Interviewer: The target is a bacterial BON domain-containing protein, possibly one domain of it: MNNASDDSGTQNTGQSTMPTYQIRLQGHLSPQWTAWFEELTITSEANGVTVLTGPVVDQAALYGLLRKVRNLGMPLLSVMQIAGDAEDQ

The starting binder is a nanobody, numbered sequentially rather than by an antibody scheme: EVQLVESGGGLVQPGGSLRLSCAASGRSLSFDLMAWYRQAPGKGRELVAGIFLEFPPYYADSVKGRFTISRDNAKNTLYLQMNSLRPEDTAVYYCAATGLRGGYFSIADENAYDYWGQGTLVTVSS

The two are predicted to dock like this:
């Protein structure tokens, strides 16, 4: 009896680049939080705004990320999907 | 077709209180960004307060400590409790909402909101 392993996991036909999101929070986030958000880049803007940037695969993942971000206790200012490639606009 | 209907406005003396309601219909707005904006005569609309999920609510500096935004998802209704009212709070108050469908929302950008109510007038006058 062979129990075939199903190691032919494939994703073909990726038609678009994974979406990238920017999440802006009011307040300063110390760099030590970088390890909590390994897939995100954390940067600061003037006027005390923290920006979290990174890939988010779908809407369910976005809401999951937002709930993690909510635990920081910082007011949310905006959420923006950047086109599939990161753009400085 | 989301519709938003404000109520609870009226005439009140300085120092008084009012509670505004915004009844939403069309679909549940529990995952939407919702906000109160206001517009005084001859001025642009300005953000008063915003609420999204379990994040701390956002308040304009001019209303912090006096106003409280809240949401009852079971009734699909947004509230604004306004205490210690001042004459400068006189304005038409608007309820606004948006989801993430456009890949963008911002609490302070009035152009990011898809849905608006017709407004309720609050007059604070001695």
């Amino acid at each position: 009896m062979n129990n075939a392993s199903d190691d032919s996991g494939t994703q073909n036909t990726g038609q678009s680049t994974m979406p990238t999101y920017q999440i802006r929070l009011q307040g300063h986030l110390s760099p030590q939080w970088t390890a909590w958000f390994e897939e995100l880049t954390i940067t600061s803007e003037a006027n005390g705004v923290t920006v979290l940037t990174g890939p988010v695969v779908d809407q369910a993942a976005l809401y999951g990320l937002l709930r993690k971000v909510r635990n920081l206790g910082m007011p949310l200012l905006s959420v923006m999907q950047i086109a599939g490639d990161a753009e400085d606009q | 077709e989301v519709q938003l209907v404000e109520s609870g406005g009226g005439l009140v003396q300085p120092g008084g209180s009012l509670r505004l309601s915004c009844a939403a219909s069309g679909r549940s707005l529990s995952f939407d960004l919702m906000a109160w904006y206001r517009q005084a005569p001859g001025k642009g609309r300005e953000l008063v307060a915003g609420i999204f999920l379990e994040f701390p609510p956002y308040y304009a500096d001019s209303v912090k400590g006096r106003f409280t935004i809240s949401r009852d998802n079971a009734k699909n209704t947004l509230y604004l409790q306004m205490n210690s009212l001042r004459p400068e709070d006189t304005a038409v108050y608007y309820c606004a909402a948006t989801g993430l469908r456009g890949g963008y929302f911002s609490i302070a950008d009035e152009n990011a909101y898809d849905y608006w109510g017709q407004g309720t007038l609050v007059t604070v006058s001695s």

How does it sit?

Designer: All structures and binding changes here are computed predictions, unconfirmed by measurement. The binder's CDR2 loop rests Phe52 and Phe55 against a largely hydrophobic patch around target Leu66 and Leu76. In CDR3, Gly103, Phe105 and Ile107 form backbone hydrogen bonds with a target strand at Gln81, Val79 and Leu77.

Interviewer: What would you expect the mutation P56Y to do to binding?

Designer: Probably weaken it. Binder Pro56 lies against Gly73 and Met74 in a target loop. Tyrosine gives no reliable pose, perhaps because this spot needs a compact, rigid residue.

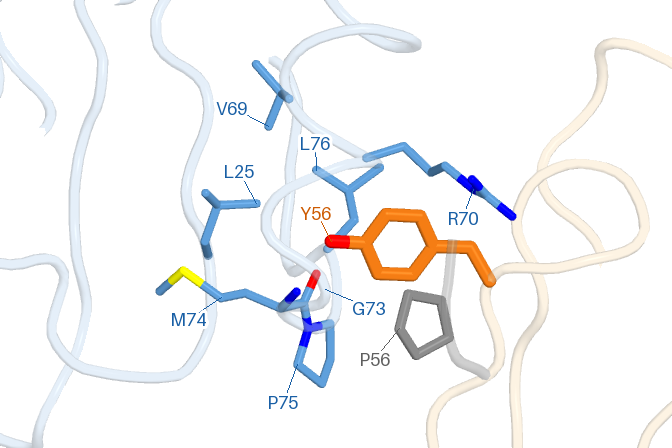
P56Y overlaid on the earlier pose near target Gly73 and Met74, with the old side chain gray, the new orange and target residues blue. The close-ups each come from a single predicted structure, whose polar contacts are dashed; the text follows the consensus of the predictions, so the two can differ.

Interviewer: Does S106N improve on the running best?

Designer: No, predicted binding is on a par. Binder Ser106 grazes target Leu77 and Ser78. Asparagine settles against Ser78, to no apparent benefit.

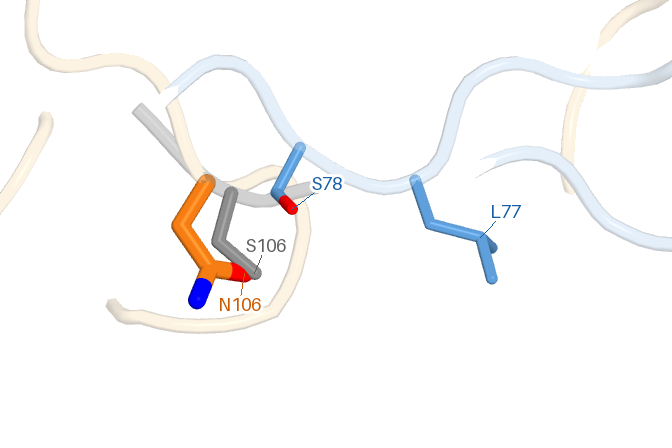
S106N beside target Leu77 and Ser78.

Interviewer: Does F105K reduce binding?

Designer: Yes, it is predicted to. Binder Phe105 contacts target Leu76 and Val79, whereas the lysine variant cannot be placed with confidence. A charge probably suits those nonpolar neighbours poorly.

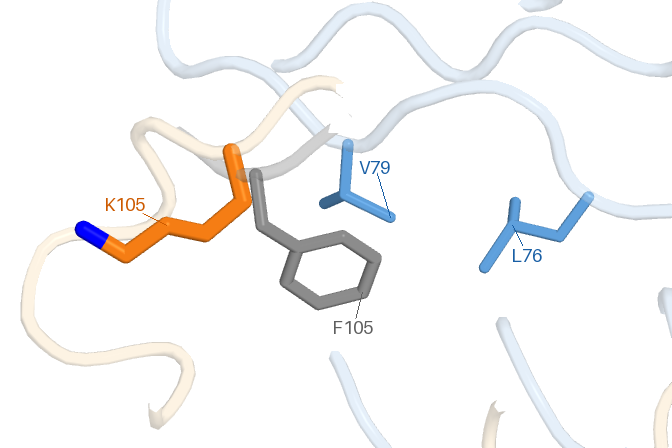
F105K beside target Leu76 and Val79.

Interviewer: What's L100P likely to do to binding?

Designer: Likely nothing. Binder Leu100 touches target Leu62, Tyr63 and Val79, while proline keeps no consistent contact. The contacts don't explain why that loss is tolerated.

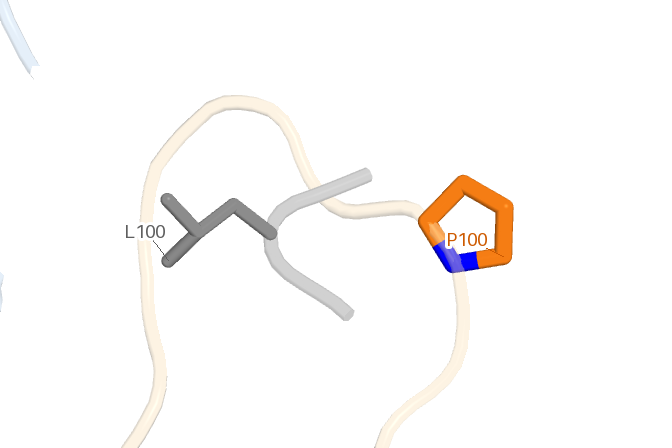
L100P, with the old binder overlaid on the new pose.

Interviewer: What would you expect from F52D?

Designer: Probably much weaker binding. Binder Phe52 leans on target Leu66 and Leu76, and aspartate leaves no dependable pose. It presumably gives up hydrophobic packing and adds a charge that is costly to bury.

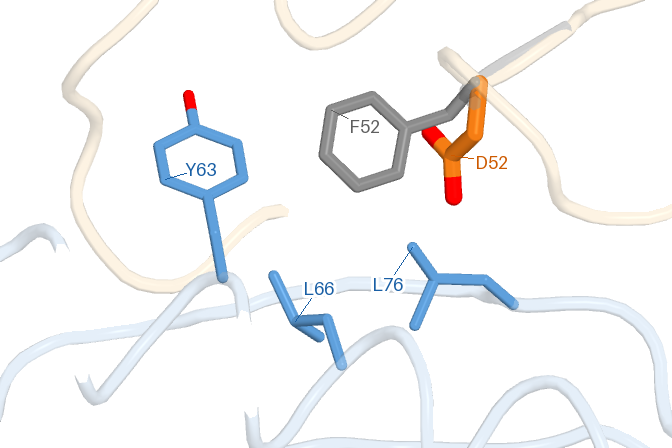
F52D overlaid on the earlier pose near target Tyr63, Leu66 and Leu76.

Interviewer: Does the S106R version bind better than the running best?

Designer: No, modelled binding is about equal. Arginine lies against target Ser78, which serine only brushes, but its length and charge bring no evident advantage.

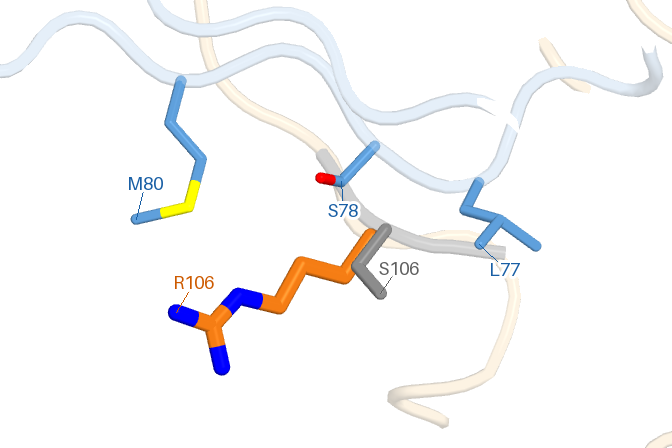
S106R beside target Leu77, Ser78 and Met80.

Interviewer: Does F55T reduce binding?

Designer: Yes, in the prediction. Binder Phe55 spans Leu66, Val69 and Arg70 on a target helix, plus Leu76 in the adjoining loop. Threonine yields no trustworthy pose and is probably too short to cover that surface.

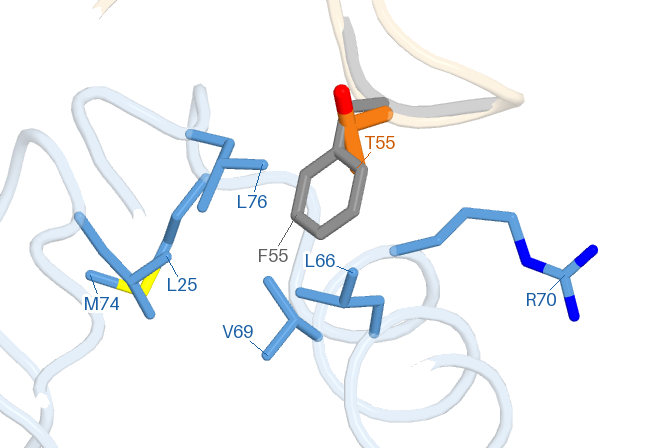
F55T among target Leu66, Val69, Arg70 and Leu76.

Interviewer: What's S106F likely to do?

Designer: Likely nothing to binding. Phenylalanine turns serine's light touch on target Leu77 and Ser78 into packing against both. Extra contact alone need not make a better design.

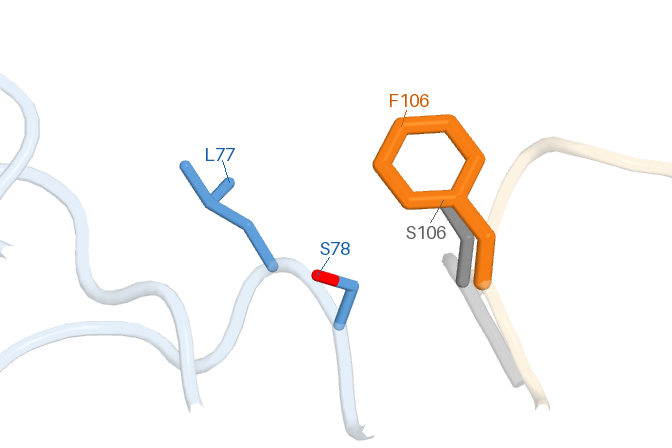
S106F beside target Leu77 and Ser78.

Interviewer: How would you expect A108D to affect binding?

Designer: Probably not at all. Neither alanine nor aspartate at this CDR3 position holds a contact with the target, which may be why the charge is tolerated.

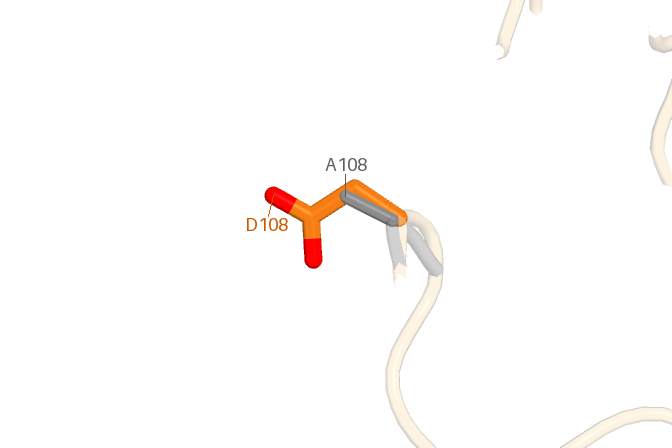
A108D, with no target residue near enough to draw.

Interviewer: Does P56W improve on the running best?

Designer: No, predicted binding declines. Proline's fit against target Gly73 and Met74 gives way to an uncertain pose. As with tyrosine, the large ring may crowd the target loop.

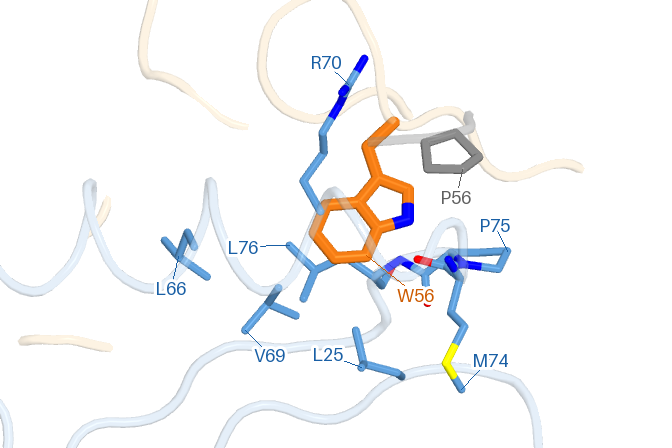
P56W overlaid on the earlier pose near target Met74, Pro75 and Leu76.

Interviewer: Does F55Y reduce binding?

Designer: No, predicted binding holds. Tyrosine keeps the ring's contacts with target Leu66, Val69, Arg70 and Leu76, and adds hydrogen bonds to the backbone of Leu66 and Arg70. Those may only repay the cost of stripping water from its hydroxyl. Phenylalanine stays.

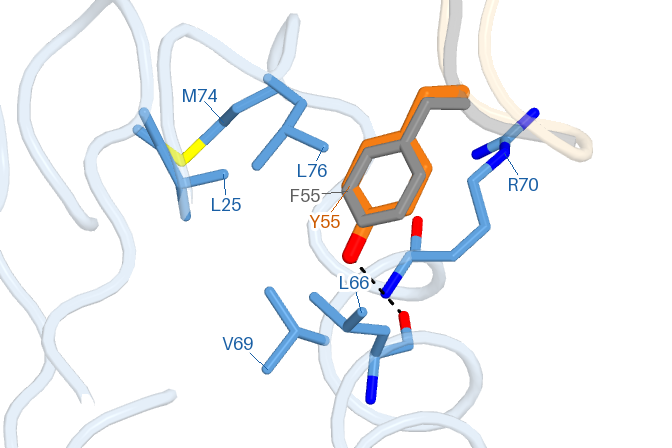
F55Y among target Leu66, Val69, Arg70 and Leu76.

Interviewer: What's F55D likely to do to binding?

Designer: Likely diminish it greatly. The ring that bridges the target's helix and Leu76 is gone, and no convincing pose emerges. Aspartate is charged as well as short, which could explain why it fares worse than threonine.

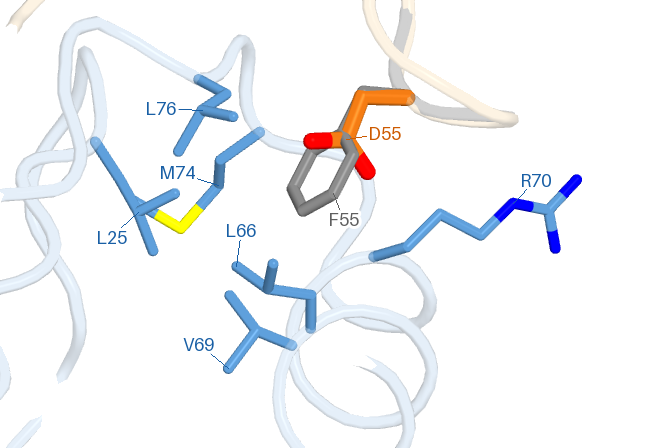
F55D overlaid on the earlier pose near target Leu66, Val69, Arg70 and Leu76.

Interviewer: What would you expect F105L to do to binding?

Designer: Probably strengthen it, so this variant replaces the start as the running best. Leucine keeps the backbone hydrogen bond with target Val79 but loses the ring's packing against Leu76 and Val79. The contacts don't account for the gain, though a smaller side chain that remains nonpolar, unlike lysine, may let the backbones pair more comfortably.

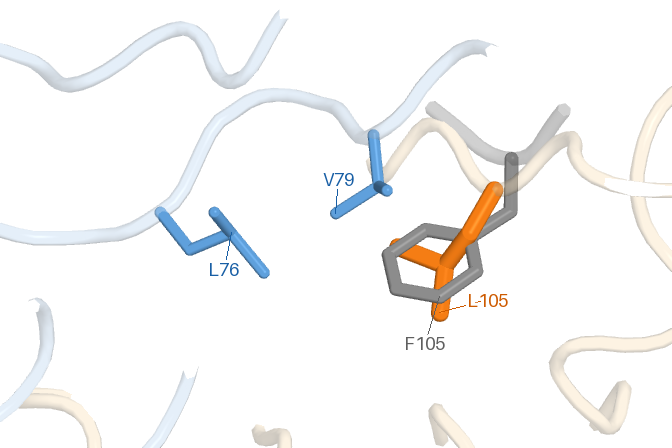
F105L beside target Leu76 and Val79.

Interviewer: Does adding P56F improve on that running best?

Designer: No, computed binding falls sharply. Binder Pro56 now touches target Pro75 as well as Gly73 and Met74, and phenylalanine leaves the pose unresolved. Tyrosine, tryptophan and phenylalanine all lose here, whether through bulk or the loss of proline's backbone constraint.

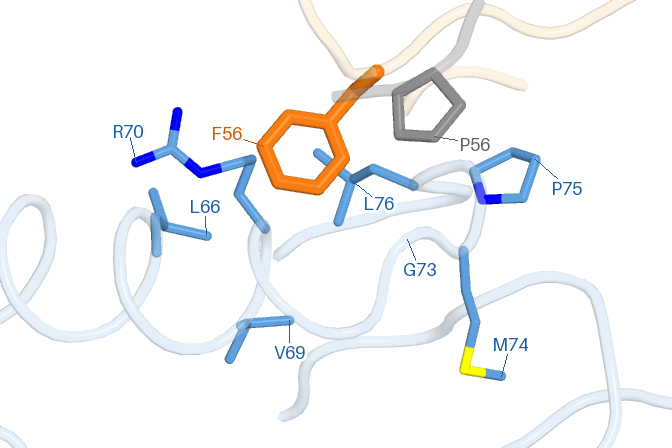
P56F overlaid on the earlier pose near target Gly73, Met74 and Pro75.

Interviewer: Does G102D reduce binding?

Designer: No, it is predicted to increase it, and it joins F105L in the running best. Binder Gly102 has no lasting target contact, and aspartate only skims target Gln81. That explains little, although replacing a flexible glycine might steady CDR3.

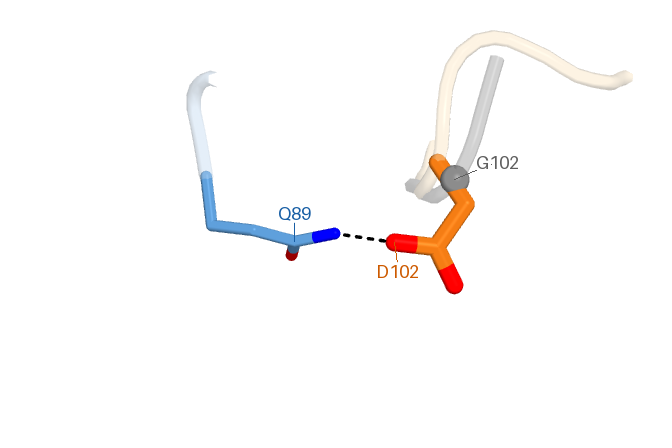
G102D with target Gln89.

Interviewer: What's L100I likely to do to binding?

Designer: Likely enhance it, so it is carried forward too. In the running best, binder Leu100 rests against target Leu62 and Tyr63, and its backbone hydrogen-bonds to target Gln59. Isoleucine keeps the packing without that bond. Its branching may suit the helix surface, but the neutral proline trial, on the starting design, cautions against crediting packing alone.

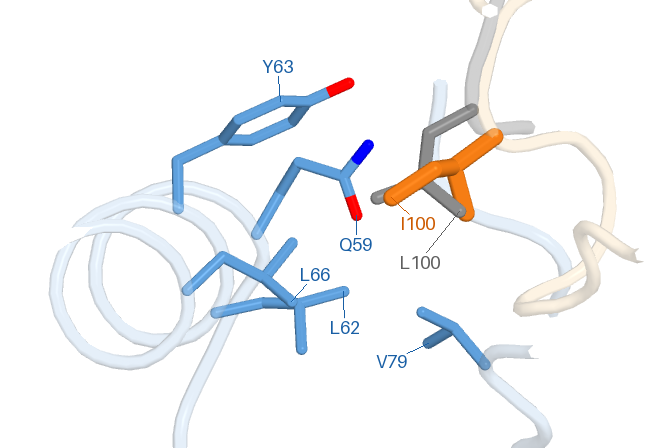
L100I near target Gln59, Leu62 and Tyr63.

Interviewer: Which design ranks best overall?

Designer: F105L+G102D+L100I, which is predicted to bind far better than the start, with moderate confidence in its modelled interface. Its sequence is: EVQLVESGGGLVQPGGSLRLSCAASGRSLSFDLMAWYRQAPGKGRELVAGIFLEFPPYYADSVKGRFTISRDNAKNTLYLQMNSLRPEDTAVYYCAATGIRDGYLSIADENAYDYWGQGTLVTVSS

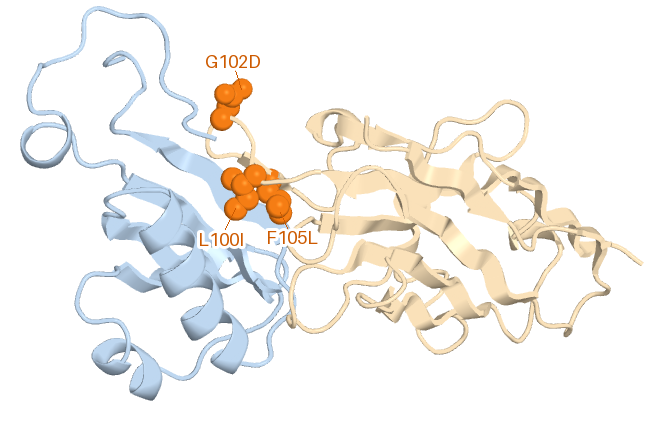
The whole final complex, with the target pale blue, the binder pale orange and the side chains changed by F105L+G102D+L100I as orange spheres.

Interviewer: What does this target want from a binder?

Designer: The predictions favor hydrophobic cover for the target's helix and neighbouring loop. In the binder's CDR2, that means phenylalanine at 52, phenylalanine or tyrosine at 55, and proline at 56. Alongside them in the final model, binder Leu53 meets target Tyr63 and binder Glu54 forms a salt bridge with target Arg70, though no trial tests either.

In CDR3, they favor backbone pairing with the target strand through binder positions 103, 105 and 107, with leucine at 105, isoleucine at 100 and aspartate at 102. Binder positions 106 and 108 seem indifferent to the mutations tried. The changes to avoid, on these predictions, are aspartate at 52 or 55, threonine at 55, lysine at 105 and aromatic rings at 56.